Researcher: The target is a bacterial short chain dehydrogenase: MPDKVYVITGPTSGFGRRTALELAEHGTVVLVGRNAAKLDDVRSSIEGRGGKAVSVLCDLSDLTSVRRAVAQITELGLPITGVLNNAGIFPNRPGTNALG

The starting antibody Fv, numbered sequentially along its heavy (H:) and light (L:) chains, is: VH: QVQLQQPGAELVKPGASVKLSCKASGYAFIYFYMNWVKQRPGQGLEWIGNIYPKNGDTNYNEKFKRKATLTVDTSSSTAYMQLSSLTSDDSAVYYCVRNNRYRPWDWYWGQGTLVTVSA VL: DIVMTQAAPSVSVTPGESVSISCRSSKSLINSSGNNSFYWFLQRPGQSPQLLIYRASVRNSGVPDRFSGSGSGTAFTLRISRVEAEDVGVYYCLQTLETPWTFGAGTKLELK

The predicted pose of the binder on its target:
Amino acid sequence: MPDKVYVITGPTSGFGRRTALELAEHGTVVLVGRNAAKLDDVRSSIEGRGGKAVSVLCDLSDLTSVRRAVAQITELGLPITGVLNNAGIFPNRPGTNALG
Amino acid sequence: QVQLQQPGAELVKPGASVKLSCKASGYAFIYFYMNWVKQRPGQGLEWIGNIYPKNGDTNYNEKFKRKATLTVDTSSSTAYMQLSSLTSDDSAVYYCVRNNRYRPWDWYWGQGTLVTVSA
Amino acid sequence: DIVMTQAAPSVSVTPGESVSISCRSSKSLINSSGNNSFYWFLQRPGQSPQLLIYRASVRNSGVPDRFSGSGSGTAFTLRISRVEAEDVGVYYCLQTLETPWTFGAGTKLELK
């Protein structure tokens, strides 16, 4: 089977963390979030189970951060199989959370 | 399927130059560093340098900076290393080795080219 | 340049026994993300090197679990339990924290 790549935002929360660990059984997981230490904890958990994960630091409120994250994901050199958006409150939308 | 195709051998004369090729297939060539590594017979591994095909940026081990020149042809997904002013010390196996800066598990070694410098 | 030292040029082991191979660096290999930029490779006779361990302790896919990496900073160990004939070869450590990337001199594993 071709390598599968899943991008997940908000992977350090309870639901997001469980989902990231499950997806890692099926492919490489790209963990997108704003806390480097929490991302690395999830990555280490995935690696401890024999999975592969990449931490991508991204602050959605900072355009430079978003551009850097997109460049990093592009430079993984693999087509993205799926995206799970488990993060975020968009600054200009009252009380909305997006789930992928 | 990832492949790095290198010629098996090159026989060259002292003082000449040789251009070693490494033809890549089965992956997105421009997003992976191409490294070159020297191994003299019965000896260890020396990193010569690398090149990032997307922008052509190079890093050289200073020991090899006047010996080796790294280039790429992205249209043919081929990396090259030219070795100049060859001496017997240049007789070795030369590997091309790709890696990705964000995927530390993702290394692939060519089979190496044996360069023999002989009068 | 970061010097990578493998003090033992060779080790001999009886099949089925365990062995450890050490590597030290002249400088801490912990990068800005808190990870060791340190690898173990195996070169079997007549073959190209293959990756065994990345980030000092993470086994690459397909590497048997009898291989384990440990250590951090400047001191690293590869342990091979229940050594088999297929484990014969030269083991190299590599740092990628700074250019030039540097290998250890290698440790040859031989069977008694």
């Amino acid at each position: 089977m071709p390598d599968k790549v899943y991008v997940i935002t908000g992977p350090t929360s309870g639901f997001g963390r469980r989902t990231a660990l499950e997806l890692a059984e099926h492919g490489t997981v790209v963990l997108v979030g704003r806390n480097a230490a929490k991302l690395d904890d999830v990555r280490s958990s995935i690696e401890g189970r024999g999975g592969k994960a990449v931490s991508v630091l991204c602050d959605l409120s900072d355009l430079t951060s978003v551009r850097r994250a997109v460049a990093q994901i592009t430079e993984l050199g693999l087509p993205i199989t799926g995206v799970l958006n488990n993060a975020g409150i968009f600054p200009n939308r009252p009380g909305t959370n997006a789930l992928g | 399927q990832v492949q790095l195709q290198q010629p098996g051998a090159e026989l060259v004369k002292p003082g000449a130059s040789v251009k070693l090729s490494c033809k890549a297939s089965g992956y997105a060539f421009i997003y992976f560093y191409m490294n070159w590594v020297k191994q003299r017979p019965g000896q260890g591994l020396e990193w010569i340098g690398n090149i990032y095909p997307k922008n052509g940026d190079t890093n050289y081990n200073e020991k090899f900076k006047r010996k080796a020149t790294l280039t790429v042809d992205t249209s043919s997904s081929t990396a090259y290393m030219q070795l100049s002013s060859l001496t017997s010390d240049d007789s070795a196996v030369y590997y091309c080795v790709r890696n990705n800066r964000y995927r530390p598990w993702d290394w692939y070694w060519g089979q190496g080219t044996l360069v023999t410098v002989s009068a | 340049d970061i010097v990578m030292t493998q003090a033992a040029p060779s080790v001999s082991v009886t099949p089925g026994e365990s062995v450890s191979i050490s590597c030290r660096s002249s400088k801490s290999l912990i990068n800005s993300s808190g990870n060791n930029s340190f690898y173990w490779f195996l070169q079997r006779p007549g073959q190209s090197p293959q990756l065994l361990i990345y980030r000092a302790s993470v086994r690459n896919s397909g590497v048997p679990d009898r291989f384990s990496g440990s250590g951090s900073g400047t001191a690293f160990t590869l342990r091979i339990s229940r050594v088999e004939a297929e484990d014969v070869g030269v083991y190299y450590c590599l740092q990628t924290l700074e250019t030039p990337w540097t290998f250890g001199a290698g440790t040859k594993l031989e069977l008694k």

Modeller: All structures and binding effects here are computed, not measured.

Researcher: The first candidate is L:Y54→M, at a framework tyrosine that grazes target E47. Does it bind more or less avidly?

Modeller: Far less avidly, by prediction. No reliable complex emerges, which so light a contact hardly explains.

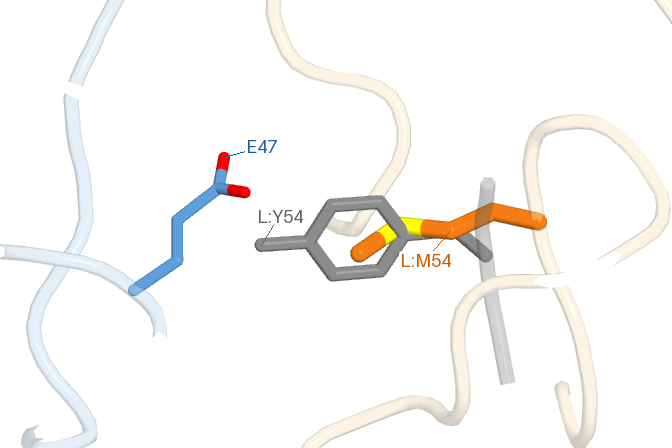
L:Y54→M beside target E47, with the old side chain gray, the new one orange and target residues blue. Each close-up shows one of several predicted models, with close polar atoms joined by dashes; the text counts only contacts that most of the models share.

Researcher: In CDR-H3, H:Y102 lies against the target's helical Q72, E75 and L76. With H:Y102→R, do we lose affinity?

Modeller: Yes, predicted affinity falls steeply, and the binding mode becomes uncertain. This patch probably prefers a broad ring to a flexible cation.

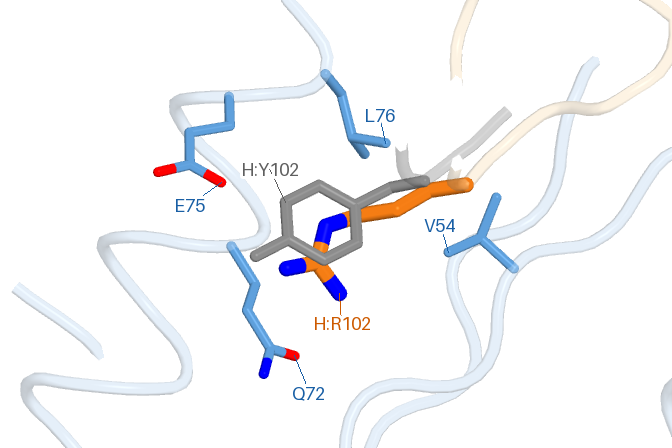
H:Y102→R with target V54, Q72, E75 and L76.

Researcher: H:Y52 in CDR-H2 brushes target E75. Is H:Y52→E worth synthesizing for tighter binding?

Modeller: No, it is expected to bind much worse, with no dependable placement. The neighboring carboxylates may repel each other.

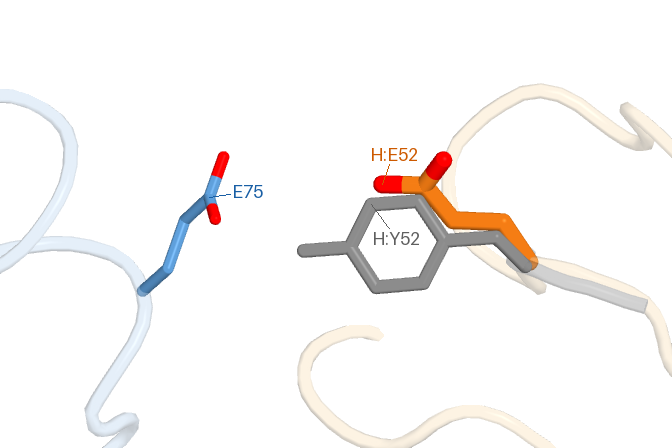
H:Y52→E beside target E75.

Researcher: H:K54 salt-bridges target E75, H:R103 touches L76 and L78 and hydrogen-bonds the L76 backbone, and L:V58 rests on E47. How would you classify H:K54→G/H:R103→I/L:V58→I?

Modeller: Strongly affinity-reducing in the model. No trustworthy structure results, and the blame cannot be divided among the substitutions.

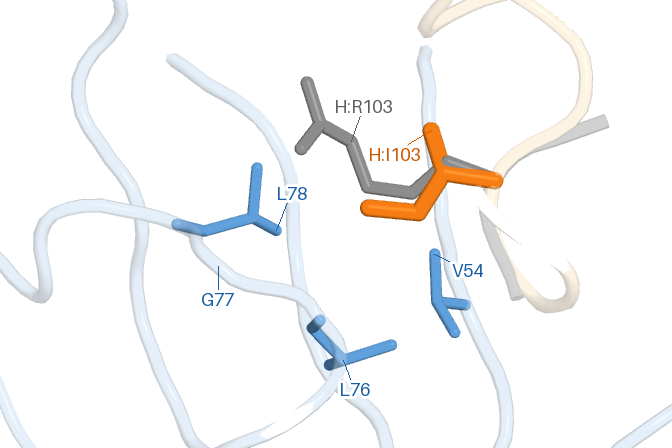
H:R103→I with target V54, L76, G77 and L78.

Researcher: Imagine changing only that CDR-H3 arginine beside the target leucines, with H:R103→M. How would affinity compare?

Modeller: Predicted affinity is higher, so this becomes the working design. Methionine gives up the hydrogen bond but keeps touching L76 and L78. A flexible, uncharged chain probably suits these greasy neighbors better.

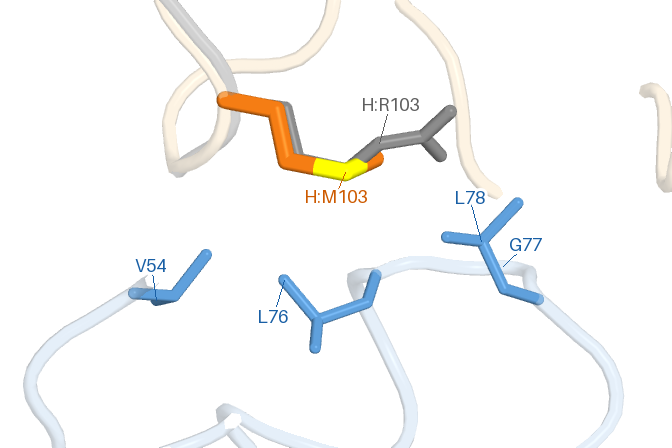
H:R103→M with target V54, L76, G77 and L78.

Researcher: L:T96 in CDR-L3 makes no lasting target contact. Quick check on L:T96→N: gain, loss or wash?

Modeller: A large predicted loss, with no convincing complex. The contacts offer no explanation.

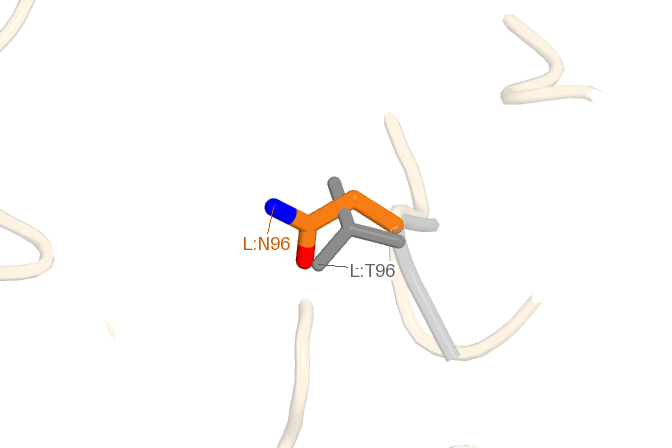
L:T96→N, with no target residue near enough to draw.

Researcher: L:R55 in CDR-L2 salt-bridges target E47 and leans on R43 despite their like charges. Does L:R55→K bind more or less avidly?

Modeller: Much less avidly, the model suggests. Lysine keeps the salt bridge and the nearby like charge but loses the packing against R43. Arginine's flat guanidinium can stack on another arginine, which may be what matters.

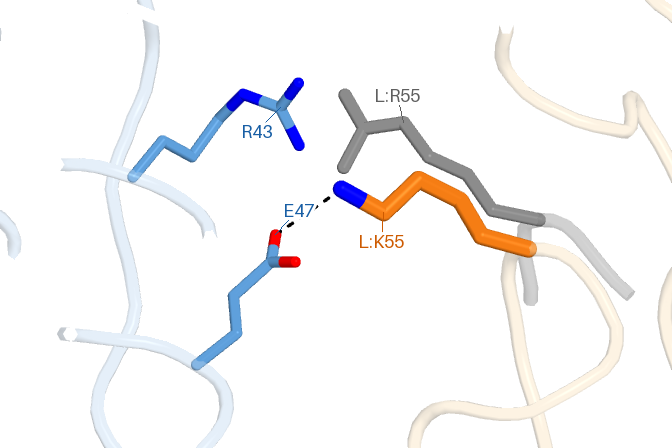
L:R55→K with target R43 and E47.

Researcher: H:A28 in CDR-H1 sits against target loop residue G77. Does H:A28→D cost affinity?

Modeller: Yes, a great deal by prediction, and the docking becomes unreliable. A carboxylate may be hard to keep hydrated so close to the loop.

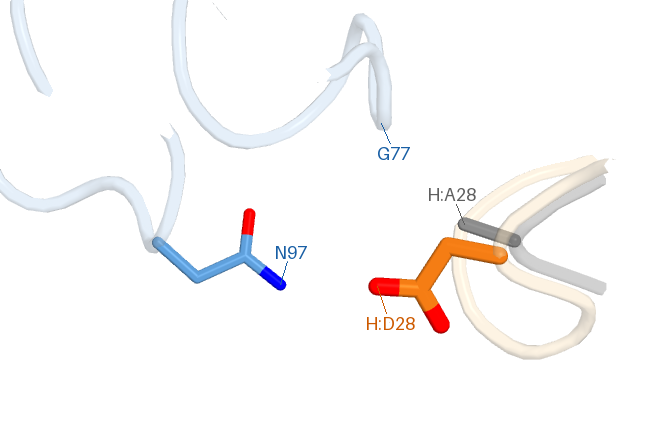
H:A28→D with target G77 and N97.

Researcher: H:D57→G/L:F38→L/L:W101→Y alters CDR-H2, CDR-L1 and CDR-L3 residues that make no steady target contact. Is it worth making?

Modeller: Likely yes: predicted binding improves, and all three join the working design. The new residues make no steady contact either, so the effect may be indirect, and none can be singled out.

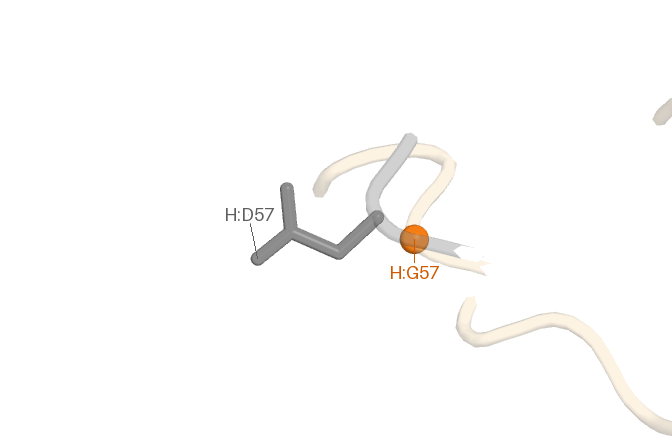
H:D57→G, with no target residue near enough to draw.

Researcher: L:Y54 now hydrogen-bonds target E47 and lies against it. Is L:Y54→R enhancing, reducing or neutral?

Modeller: Affinity-reducing, as computed. Arginine salt-bridges E47, but H:F32 loses touch with target G77, and H:N100 loses its bond to the L76 backbone. Since methionine also fared poorly, tyrosine's ring and hydroxyl may help seat the binder.

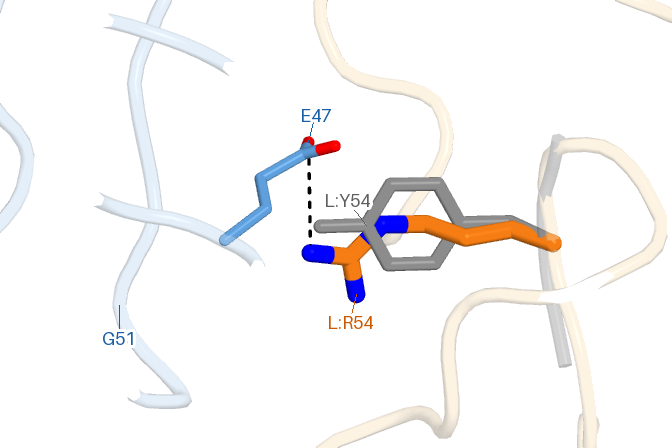
L:Y54→R with target E47 and G51.

Researcher: H:M103 touches target L76 and L78. How would a version with H:M103→F compare?

Modeller: Its expected affinity is far lower. The ring also reaches target strand residues T28 and V54, while H:R101 and H:Y102 gain polar contacts with E75. But H:N100 loses its bond to the E75 backbone, so the rigid bulk may displace CDR-H3.

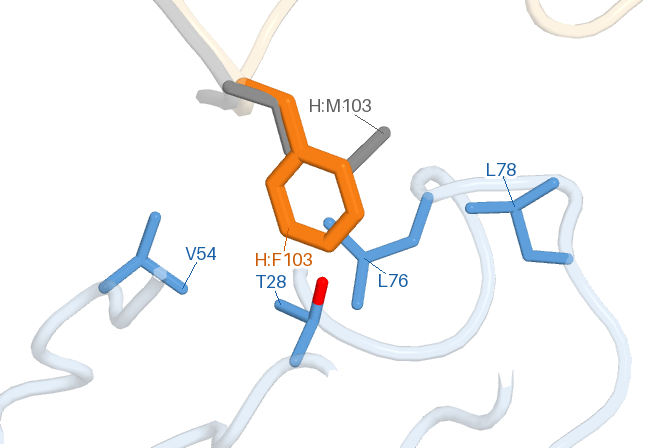
H:M103→F with target T28, V54, L76 and L78.

Researcher: H:Y102 still covers target Q72, E75 and L76. H:Y102→D: gain, loss or wash?

Modeller: A predicted loss. Aspartate touches only L76, and H:N100 loses its bond to that residue's backbone. With both charges disfavored, the aromatic surface seems to be what counts.

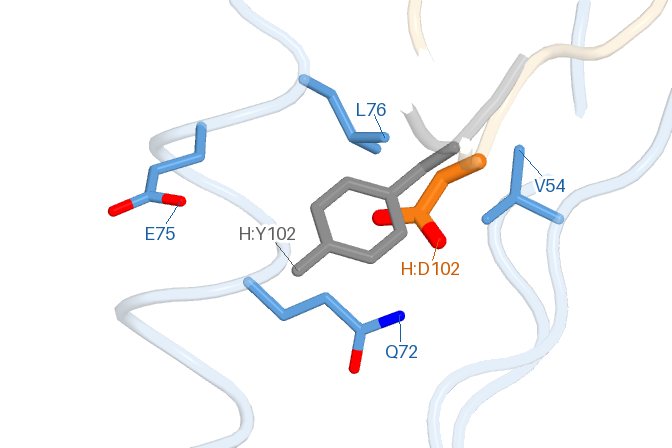
H:Y102→D with target V54, Q72, E75 and L76.

Researcher: H:N100 in CDR-H3 hydrogen-bonds the backbone of target E75 and L76. Is H:N100→H more or less avid?

Modeller: More avid in the prediction, making it the working design. Histidine keeps those bonds and also presses against L76. Its ring probably satisfies the backbone at the helix end while covering nonpolar surface.

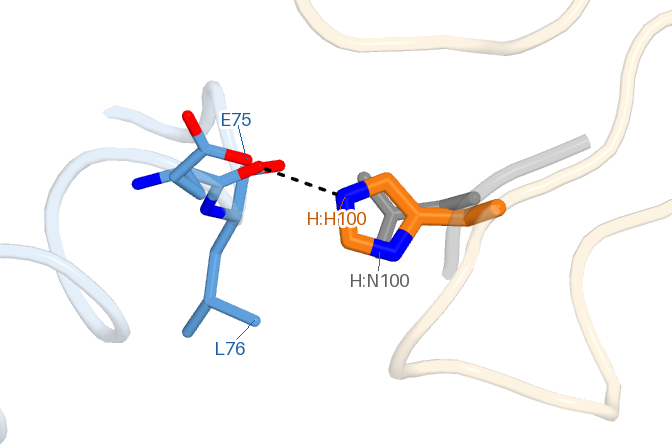
H:N100→H with target E75 and L76.

Researcher: H:K54 in CDR-H2 salt-bridges target E75. Do we lose affinity with H:K54→F?

Modeller: No, predicted affinity is about the same, and the working design keeps lysine. Phenylalanine finds no stable contact, so the bridge apparently adds little, perhaps because water competes for it.

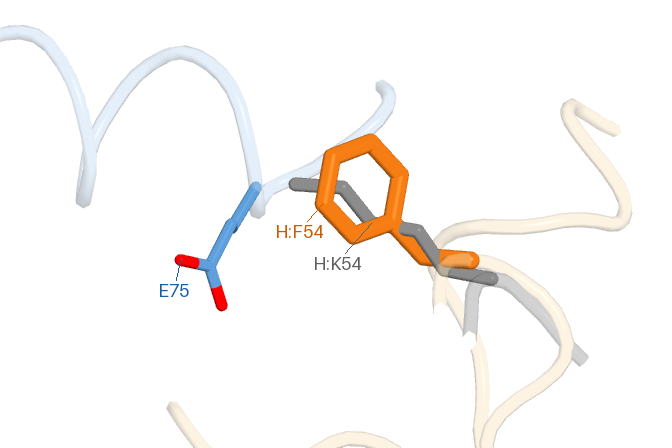
H:K54→F beside target E75.

Researcher: H:H100 bonds to the backbone of target E75 and L76 and rests on L76. Is H:H100→T worth synthesizing?

Modeller: No, it probably binds far worse. Threonine seems too short to keep hold of the target. H:Y52 also loses a hydrogen bond to E75, H:M103 its contact with L76, and L:Y54 its packing on E47.

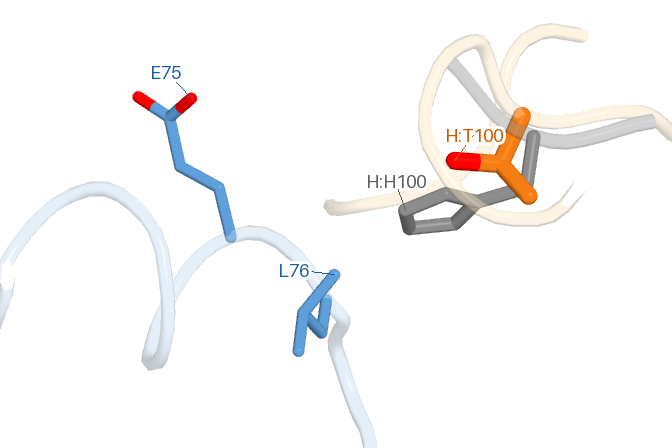
H:H100→T with target E75 and L76.

Researcher: H:F32 skims target L76, G77 and L78, L:R55 engages R43 and E47, and L:V58 touches E47. How do you classify H:F32→L/L:R55→W/L:V58→K?

Modeller: Sharply affinity-reducing, by prediction. Leucine grazes E75 and L76, tryptophan has no steady contact, and lysine salt-bridges E47. H:A28 and H:M103 gain contacts, but H:Y52 and H:H100 lose bonds to E75, and L:Y54 stops packing on E47. Losing the arginine is a plausible cause, though not isolated here.

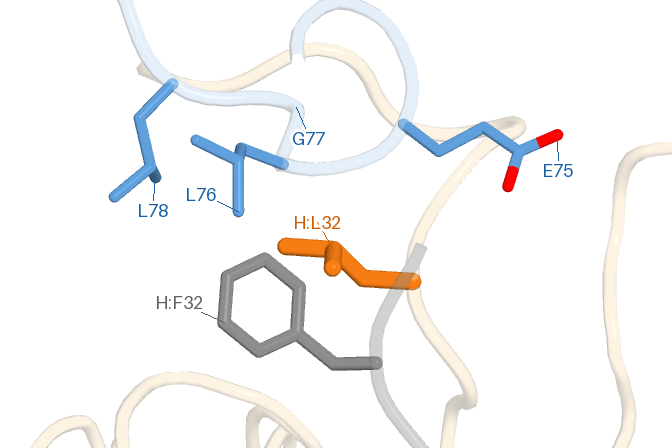
H:F32→L with target E75, L76, G77 and L78.

Researcher: H:Y31 lies on target T74, E75 and G77, H:H100 holds the E75 and L76 backbone, and L:S61 brushes G50 and K52. How would H:Y31→F/H:H100→P/L:S61→H compare?

Modeller: Predicted affinity is much lower, with no credible bound arrangement. Proline cannot donate histidine's hydrogen bonds, though the other substitutions may contribute.

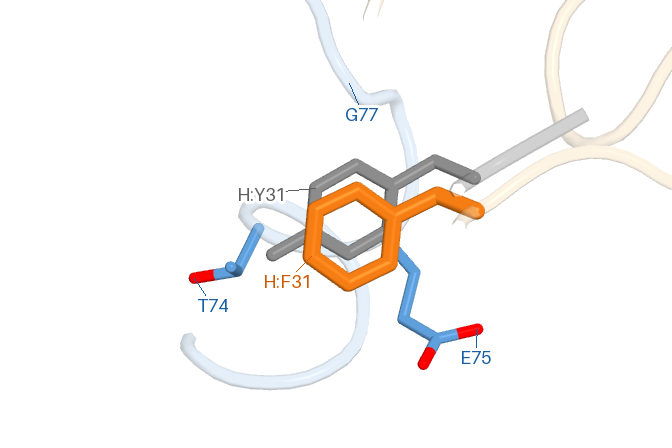
H:Y31→F, laid onto the earlier design's pose, with target T74, E75 and G77.

Researcher: H:K54 still pairs with target E75. Is H:K54→Y a gain, loss or wash?

Modeller: A predicted wash, so lysine stays. Tyrosine makes no lasting contact, while H:R101 picks up a salt bridge to E75, possibly compensating.

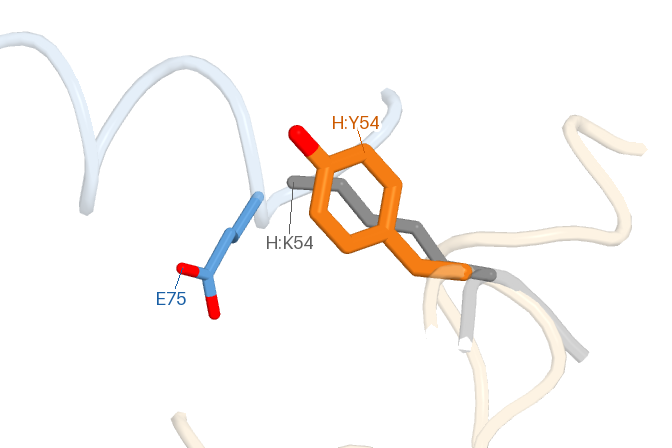
H:K54→Y beside target E75.

Researcher: Which design is best overall?

Modeller: The one carrying H:D57→G/H:N100→H/H:R103→M/L:F38→L/L:W101→Y. It is predicted to bind far better than the start, with a confidently modelled interface: VH: QVQLQQPGAELVKPGASVKLSCKASGYAFIYFYMNWVKQRPGQGLEWIGNIYPKNGGTNYNEKFKRKATLTVDTSSSTAYMQLSSLTSDDSAVYYCVRNHRYMPWDWYWGQGTLVTVSA VL: DIVMTQAAPSVSVTPGESVSISCRSSKSLINSSGNNSLYWFLQRPGQSPQLLIYRASVRNSGVPDRFSGSGSGTAFTLRISRVEAEDVGVYYCLQTLETPYTFGAGTKLELK

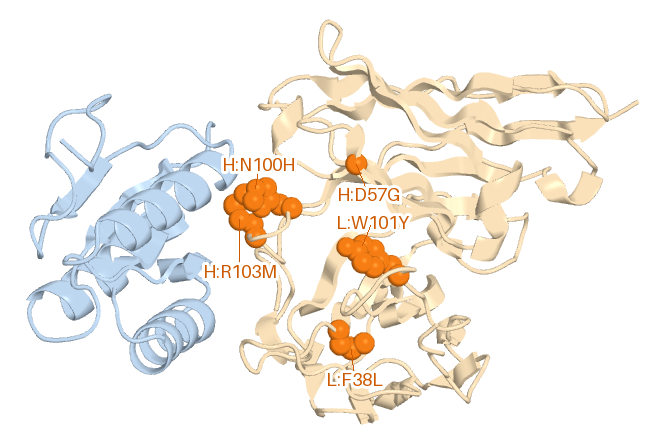
The final complex, with the target pale blue, the binder pale orange and side chains that differ from the start as orange spheres.

Researcher: What does this target want from a binder?

Modeller: Around target Q72 to L78, the predictions favor histidine at H:100 for backbone bonding and packing, an aromatic ring at H:102, and flexible, nonpolar methionine at H:103. Small H:A28 and the tyrosines H:Y31 and H:Y52 line the same stretch. H:W105 covers target strand residues T28, K52, A53 and V54, though no candidate varies it.

At target R43 and E47, they favor tyrosine at L:54 and arginine at L:55, accompanied by L:N35 bonding to R43 and L:V58 touching E47.

They disfavor acids at H:28 and H:52, either charge at H:102, threonine at H:100, phenylalanine at H:103 and asparagine at L:96. H:54 tolerates losing its salt bridge to an aromatic replacement, and extra contacts elsewhere do not appear to repay a weakened hold on the target's E75 and L76 backbone.